The binder covers a mostly helical patch of its target, a DUF86 domain-containing protein from Promicromonosporaceae. Leucine, isoleucine, alanine and valine give the patch a nonpolar surface, with arginines, aspartates and a histidine alongside, and a short loop completes the site.

The target sequence is: MTPRTGRLLRDLVDHADAASRLVSRGRTAYDADEMLRYAGEDLLIRLGEAVARIDRDDSSFVDQHPDLGLRRLKDARNLVAHGYDVVDPAIVWTILERHLPMVADRVRRLLDGPARPGGA

The starting design, a minibinder of 67 residues, is: QNFDGFDLFFAQARLMRFLRAAKYVKENPGKLSEEQKEEFRKAAKEFFEKDKDVLKALAKFKKEQAQ

Here is the predicted structure of the unmutated complex.
């Protein structure tokens, strides 16, 4: 892994942490406030752009780590950013709430290396 | 079968693209060759066969969100 890919992975984790803060506001707040729904879409775009930058820096990295789920983040960003498809806020919420924490944990473990257990 | 939020997200996008194409074909009968119409019918059949289960999951998800 190059130093640049490592920095891009840290950026991805920072966006996932922002998504966790959004989710902590609760589903009721998210449903009531269009600005929170826009923030959720923007976070998906930022997460996918981080993956697109990693793919440009090291074209094999994403496919060599399929357990990280990065390809799906890149593909989801393409759909949100192009605006031709209806984005369902409930599906966006499900991705932010259930799937991003697992991605972030796996990326953190990769960045920490074998000397730092994920559960410590 | 377990479908996650990404599966639903991509299935909805594919469904919306299909519905837009179907609307275009229905509304423009003179603008497509018979070969193009047949290719659309074949693609439609493959879409519903391939995505049958995730489309059922998507419908269930939306029903649950409507309360």
């Amino acid at each position: 892994m190059t130093p640049r890919t490592g920095r891009l992975l840290r950026d991805l984790v920072d966006h996932a942490d922002a998504a966790s803060r959004l989710v902590s506001r609760g589903r009721t707040a998210y449903d009531a406030d269009e600005m929170l729904r826009y923030a959720g879409e923007d976070l998906l775009i930022r997460l996918g752009e981080a993956v697109a930058r990693i793919d440009r820096d090291d074209s094999s990295f994403v496919d060599q780590h399929p357990d990280l789920g990065l390809r799906r983040l890149k593909d989801a960003r393409n759909l949100v950013a192009h605006g031709y498809d209806v984005v369902d806020p409930a599906i966006v919420w499900t991705i932010l709430e259930r799937h991003l924490p697992m991605v972030a944990d796996r990326v953190r473990r990769l960045l920490d290396g074998p000397a730092r257990p994920g559960g410590a | 079968q377990n479908f996650d939020g990404f599966d639903l997200f991509f299935a909805q996008a594919r469904l919306m693209r299909f519905l837009r194409a179907a609307k275009y074909v229905k509304e423009n009968p003179g603008k497509l060759s018979e070969e193009q119409k047949e290719e659309f019918r074949k693609a439609a059949k493959e879409f519903f066969e391939k995505d049958k289960d995730v489309l059922k999951a998507l419908a269930k998800f939306k029903k649950e969100q409507a309360q």

All structures here are computed, and every change in binding is a model's assessment of the interface rather than a measurement.

In the starting model, the binder's first helix lays F6, L8, F9, F10 and A13 against a surface that includes target L73, A76, L79, I91 and I95. Binder D4 and D7 form salt bridges with target R72, and binder R20 pairs with target D85. From the binder's second helix, F61 touches target A90 and I91, K62 pairs with target D88, and Q65 hydrogen-bonds to target R27. Each step mutates the baseline, meaning the best design so far, and is judged against it.

Step 1 changes L to F at position 58. Applied to the baseline, this mutation is predicted to strongly disfavor binding. Binder L58, in the second helix, only grazes target I91. With phenylalanine there, the model cannot place the binder reliably, so we have no new contacts to read. The larger, rigid ring may not fit where leucine does. The baseline stays.

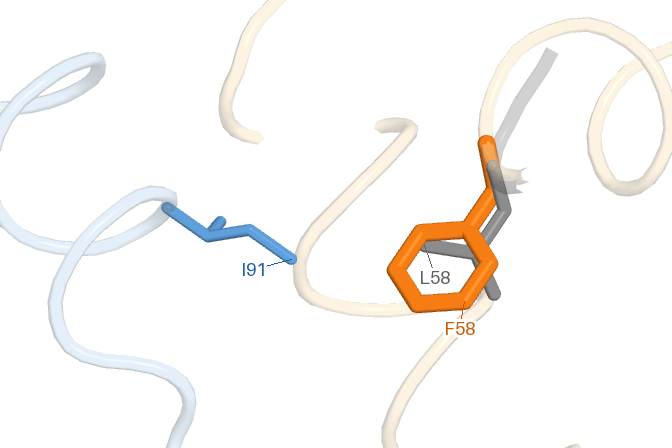
L to F at binder position 58 near target I91, with the old side chain in gray, the new one in orange and the target's residues in blue. Dashes in these pictures mark polar contacts in a single prediction; the text counts only contacts that most of the models share.

Step 2 combines G to Y at position 5, R to Y at position 17 and F to N at position 61. If the binder takes on these mutations, its predicted engagement with the target is severely impaired. In the baseline, binder G5 makes a backbone hydrogen bond to target H99, R17 has no lasting partner, and F61 rests against target A90 and I91. The variant has no dependable pose. Crowding at position 5 and lost nonpolar contact at 61 are both plausible, but we cannot separate them, and all are discarded.

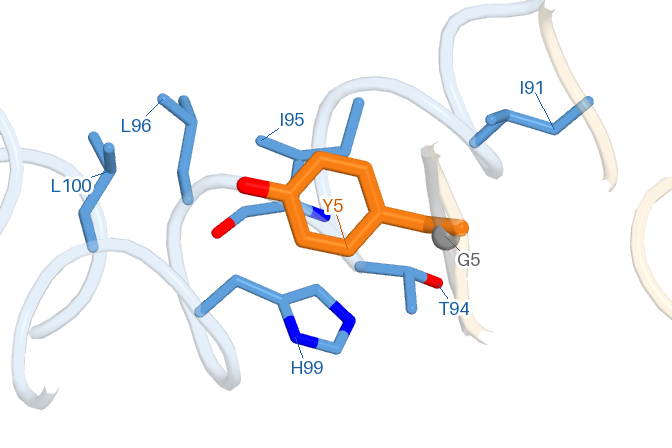
G to Y at binder position 5, laid onto the earlier design's pose, near target I91, T94, I95 and H99.

Step 3 is Q to K at position 12: a much worse binder, by prediction. Binder Q12, in the first helix, hydrogen-bonds to the backbone of target V86 in the loop. The lysine variant finds no convincing placement. A long, charged side chain is perhaps a poor substitute for a neutral amide here, even with target D88 nearby. Glutamine stays.

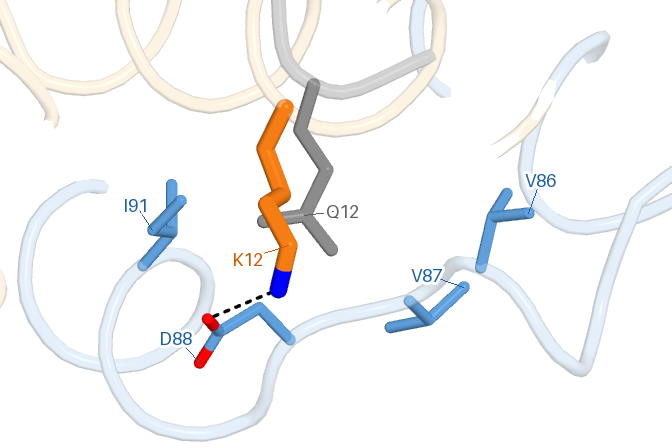
Q to K at binder position 12, with target V86, V87, D88 and I91.

Step 4 brings D to E at positions 4 and 7, plus F to Y at position 61. Applied to the baseline, the set heavily disfavors modelled binding. Both binder aspartates pair with target R72, and F61 meets nonpolar side chains. Glutamate keeps the charge but lengthens the reach, while tyrosine adds a hydroxyl that needs water or a partner. The variant's position is too uncertain to show which matters, and it is dropped. Note that conservative substitutions need not be harmless.

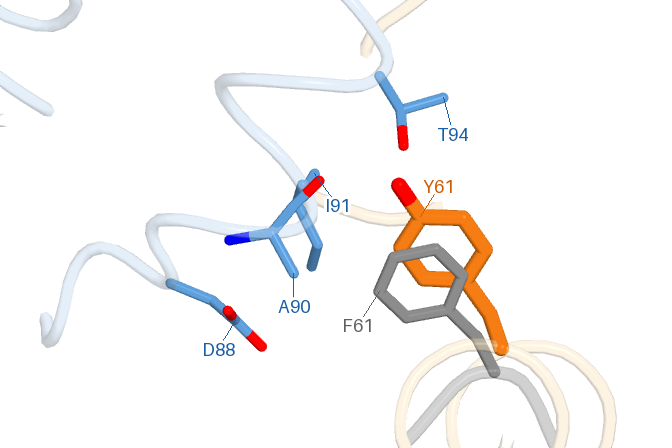
F to Y at binder position 61, laid onto the earlier design's pose, with target D88, A90, I91 and T94.

Step 5 changes F to Q at position 6. With this mutation, engagement is expected to be greatly weakened. Near the start of the first helix, binder F6 lies among target R72, L73, A76, I95 and H99. Glutamine yields no trustworthy pose, presumably because a flexible polar amide cannot replace a broad hydrophobic ring. The baseline keeps phenylalanine.

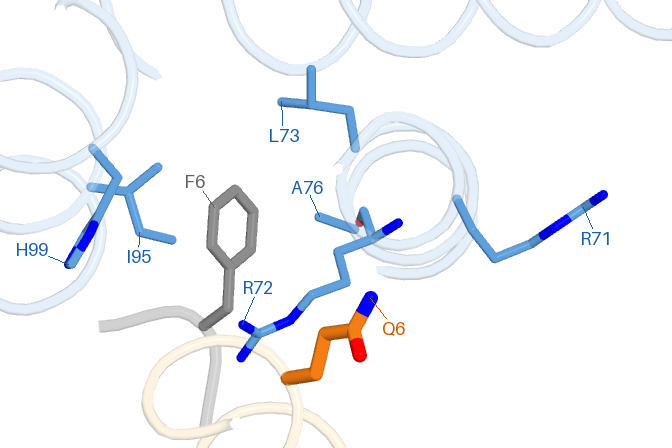
F to Q at binder position 6, overlaid on the earlier design's pose, among target R72, L73, A76, I95 and H99.

Step 6 is D to Y at position 7: a far poorer predicted binder. Binder D7 forms a salt bridge with target R72, and the tyrosine variant cannot be positioned with confidence. Since this mutation comes alone, it suggests that the charge or compactness of aspartate matters beside that arginine. D7 stays.

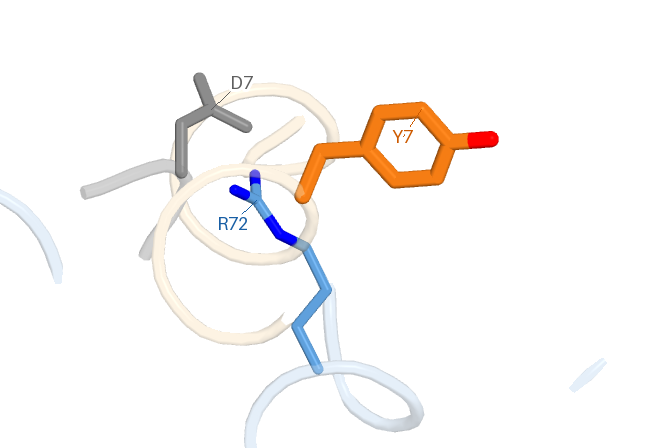
D to Y at binder position 7, overlaid on the earlier design's pose, beside target R72.

Step 7 changes R to E at position 14. Applied to the baseline, it favors binding in the prediction. Neither residue makes a lasting target contact from this first-helix position, although binder Q12 now touches target D88. The contacts do not really explain the gain; reversing the charge might ease repulsion within an arginine-rich stretch of the binder. E14 is carried forward.

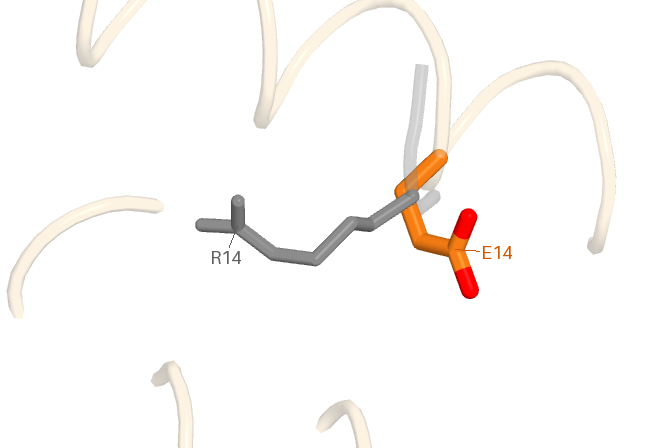
R to E at binder position 14, with no target residue close enough to be drawn.

Step 8 repeats F to Q at position 6, now alongside E14. If the binder takes this on, its computed engagement is badly impaired. The ring still sits among target R72, L73, A76, I95 and H99 in the baseline, and glutamine again leaves the pose unresolved. E14 evidently does not compensate, so F6 stays.

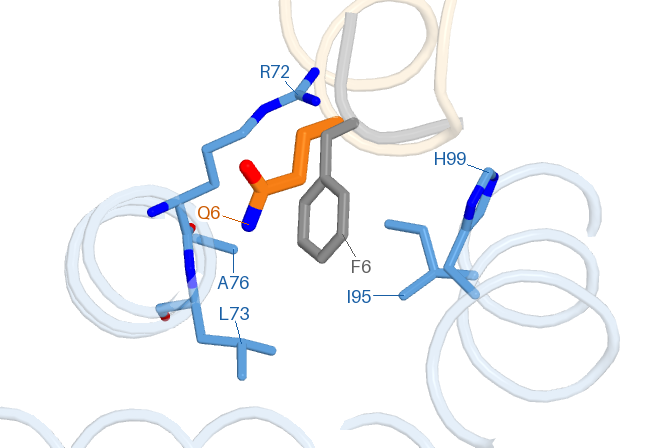
F to Q at binder position 6, laid onto the earlier design's pose, with target R72, L73, A76, I95 and H99.

Step 9 is L to W at position 8: a much weaker binder in the model. Binder L8 leans against target I91 from the first helix, whereas the tryptophan variant has no reliable placement. Both residues are hydrophobic, so the size or shape of the indole is the likelier problem. Leucine is retained.

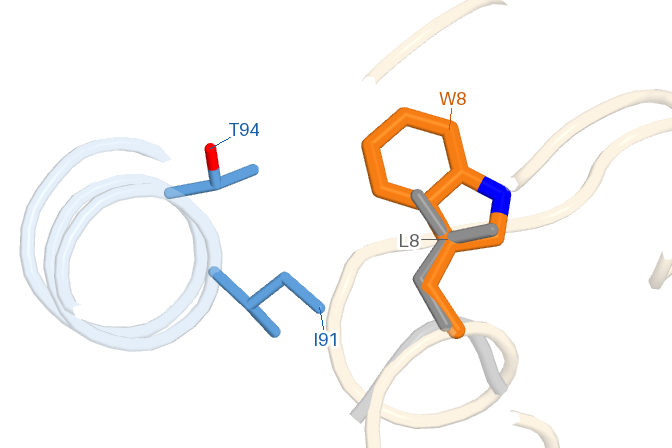
L to W at binder position 8, near target I91 and T94.

Step 10 changes F to I at position 10. On the baseline, this sharply disfavors predicted binding. Binder F10 spans target D75, A76 and L79, but isoleucine reaches only L79. The backbone hydrogen bond from binder G5 to target H99 also disappears. A shorter, branched side chain seems unable to cover the same length of target helix. F10 stays.

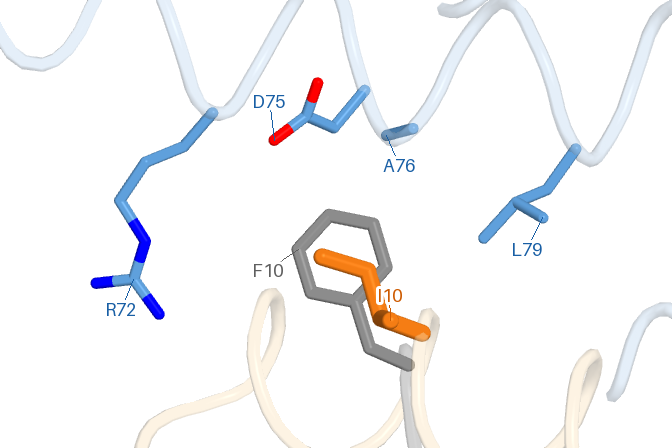
F to I at binder position 10, facing target R72, D75, A76 and L79.

Step 11 combines D to S at position 4, F to L at position 10 and F to M at position 61. With all three, engagement is expected to suffer greatly. Serine removes a charge that pairs with target R72, while the other mutations remove the rings against target D75, A76 and L79 and against target A90 and I91. No credible pose emerges. This agrees with step 10, but blame cannot be assigned, and the set is dropped.

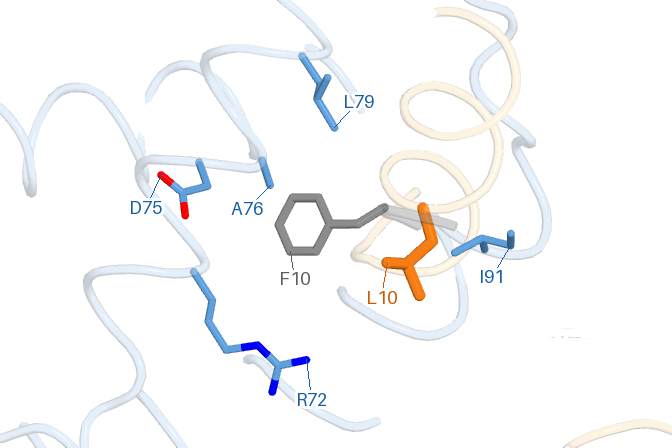
F to L at binder position 10, laid onto the earlier design's pose, with target R72, D75, A76, L79 and I91.

Step 12 is D to N at position 7, A to G at position 13 and R to K at position 20: a far worse binder, as computed. In the baseline, binder D7 pairs with target R72, A13 touches target L79, and R20 pairs with target D85. The model cannot settle the variant on the target. Asparagine loses the charge, glycine tends to loosen helices, and lysine alters salt-bridge geometry, so any could contribute. None is kept.

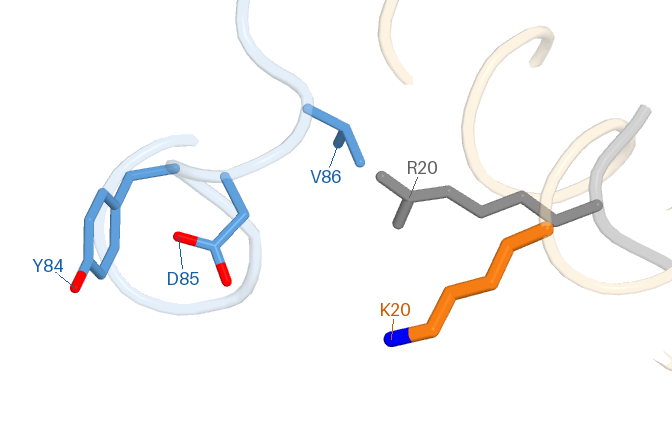
R to K at binder position 20, near target Y84, D85 and V86.

Step 13 brings D to E at position 4, F to L at position 6 and M to E at position 16. Applied together, they are predicted to strongly disfavor binding. Binder E4 hydrogen-bonds to target H99 but lacks the salt bridge to R72. L6 keeps most of the ring's neighbors but loses target A76. E16 touches target V86 as methionine does, now setting a charge beside a nonpolar group. Elsewhere, binder G5 loses its bond to target H99, and Q12 its contact with target D88. Several modest losses may add up, and the baseline stands.

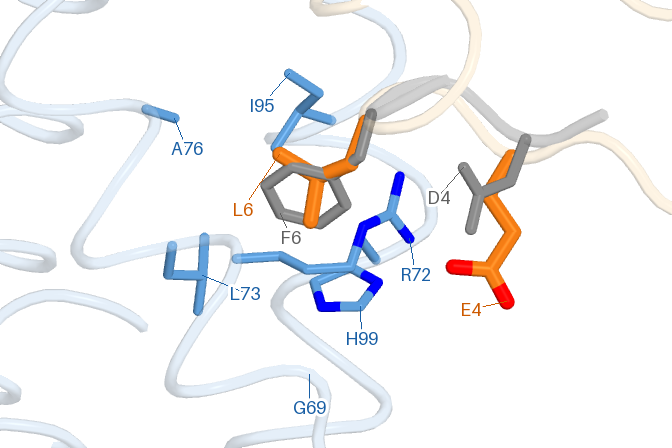
F to L at binder position 6 and D to E at position 4, with target R72, L73, A76, I95 and H99.

Step 14 changes G to A at position 5. If the binder takes this on, its modelled engagement is enhanced. Glycine's backbone hydrogen bond to target H99 gives way to alanine's contacts with target T94 and I95. The methyl group probably fills a small space and may steady the start of the helix. Tyrosine in step 2 may have been too large, though it was not tested alone. A5 joins the baseline.

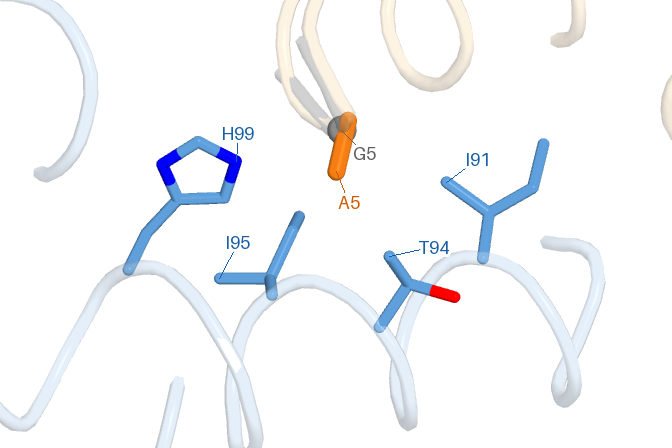
G to A at binder position 5, with target I91, T94, I95 and H99.

Step 15 is F to L at position 9, Q to H at position 12 and Q to E at position 65: a better predicted binder. Binder L9 keeps target A76, L79, I91 and I95 while giving up V80 and V87. H12 retains glutamine's current contacts with target D88 and I91 and adds V87. E65 turns the hydrogen bond with target R27 into a salt bridge and still touches A90. Binder R17 also gains contact with target V86. The charge pair and histidine's fit against the loop are reasonable explanations, but neither is isolated. All three mutations are carried forward.

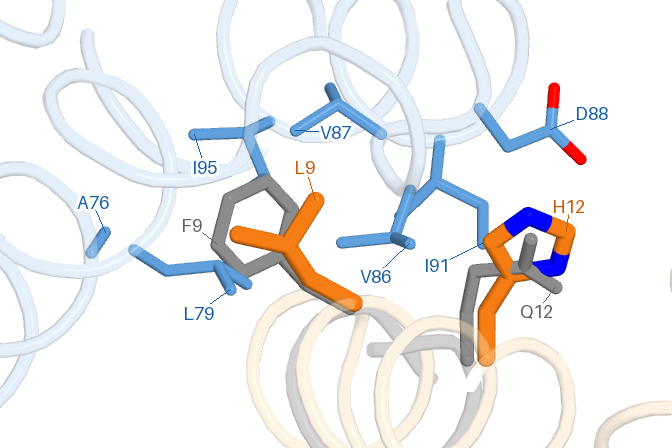
F to L at binder position 9 and Q to H at position 12, with target A76, L79, V87, D88, I91 and I95.

Step 16 combines Q to P at position 1, R to G at position 20 and A to M at position 21. Applied to the baseline, the set is roughly binding-neutral in the prediction. Binder positions 1 and 21 have no stable target contact before or after. Glycine loses R20's salt bridge to target D85 and its hydrogen bond to that residue's backbone, and binder H12 loses target V87. These contacts may be dispensable, unless the other mutations offset their loss. The baseline is unchanged.

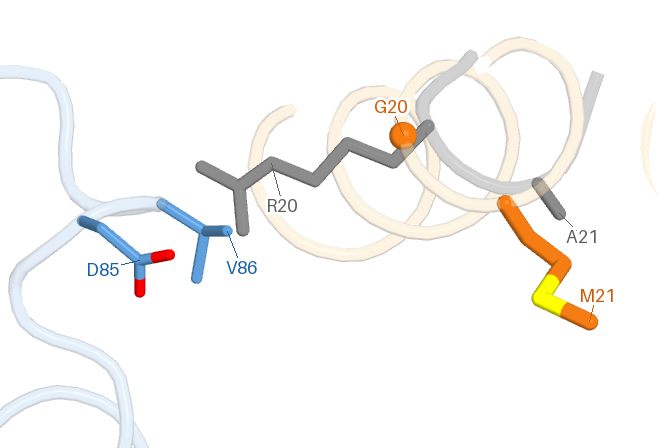
R to G at binder position 20 and A to M at position 21, with target D85 and V86.

The best design overall comes from step 15 and is predicted to bind far better than the start. It carries A5, L9, H12, E14 and E65, and its sequence is: QNFDAFDLLFAHAELMRFLRAAKYVKENPGKLSEEQKEEFRKAAKEFFEKDKDVLKALAKFKKEEAQ

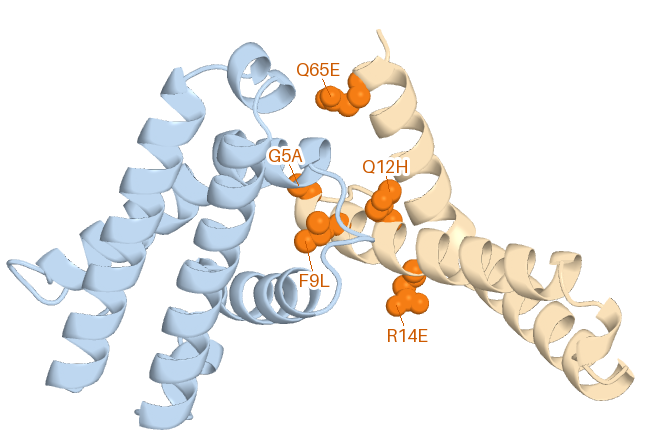
The whole final complex, with the target in pale blue, the binder in pale orange and side chains that differ from the start as orange spheres.

What, then, does this target want? The predictions favor a closely fitted hydrophobic face on the binder's first helix: phenylalanine at 6 among target L73, A76 and I95, phenylalanine at 10 along target D75, A76 and L79, leucine at 8 and a small alanine at 5. Position 9 accommodates phenylalanine or leucine. Binder F61 covers target A90 and I91, although it is never varied alone.

Around that face, they favor aspartates at binder positions 4 and 7 facing target R72, with the clearer evidence for 7. Histidine at 12 and glutamate at 65, opposite target R27, are favored as a set with leucine at 9, and glutamate at 14 is favored without steady target contact. They argue against a polar amide at 6, tyrosine at 7, isoleucine at 10, lysine at 12 and bulky aromatic rings at 8 or 58.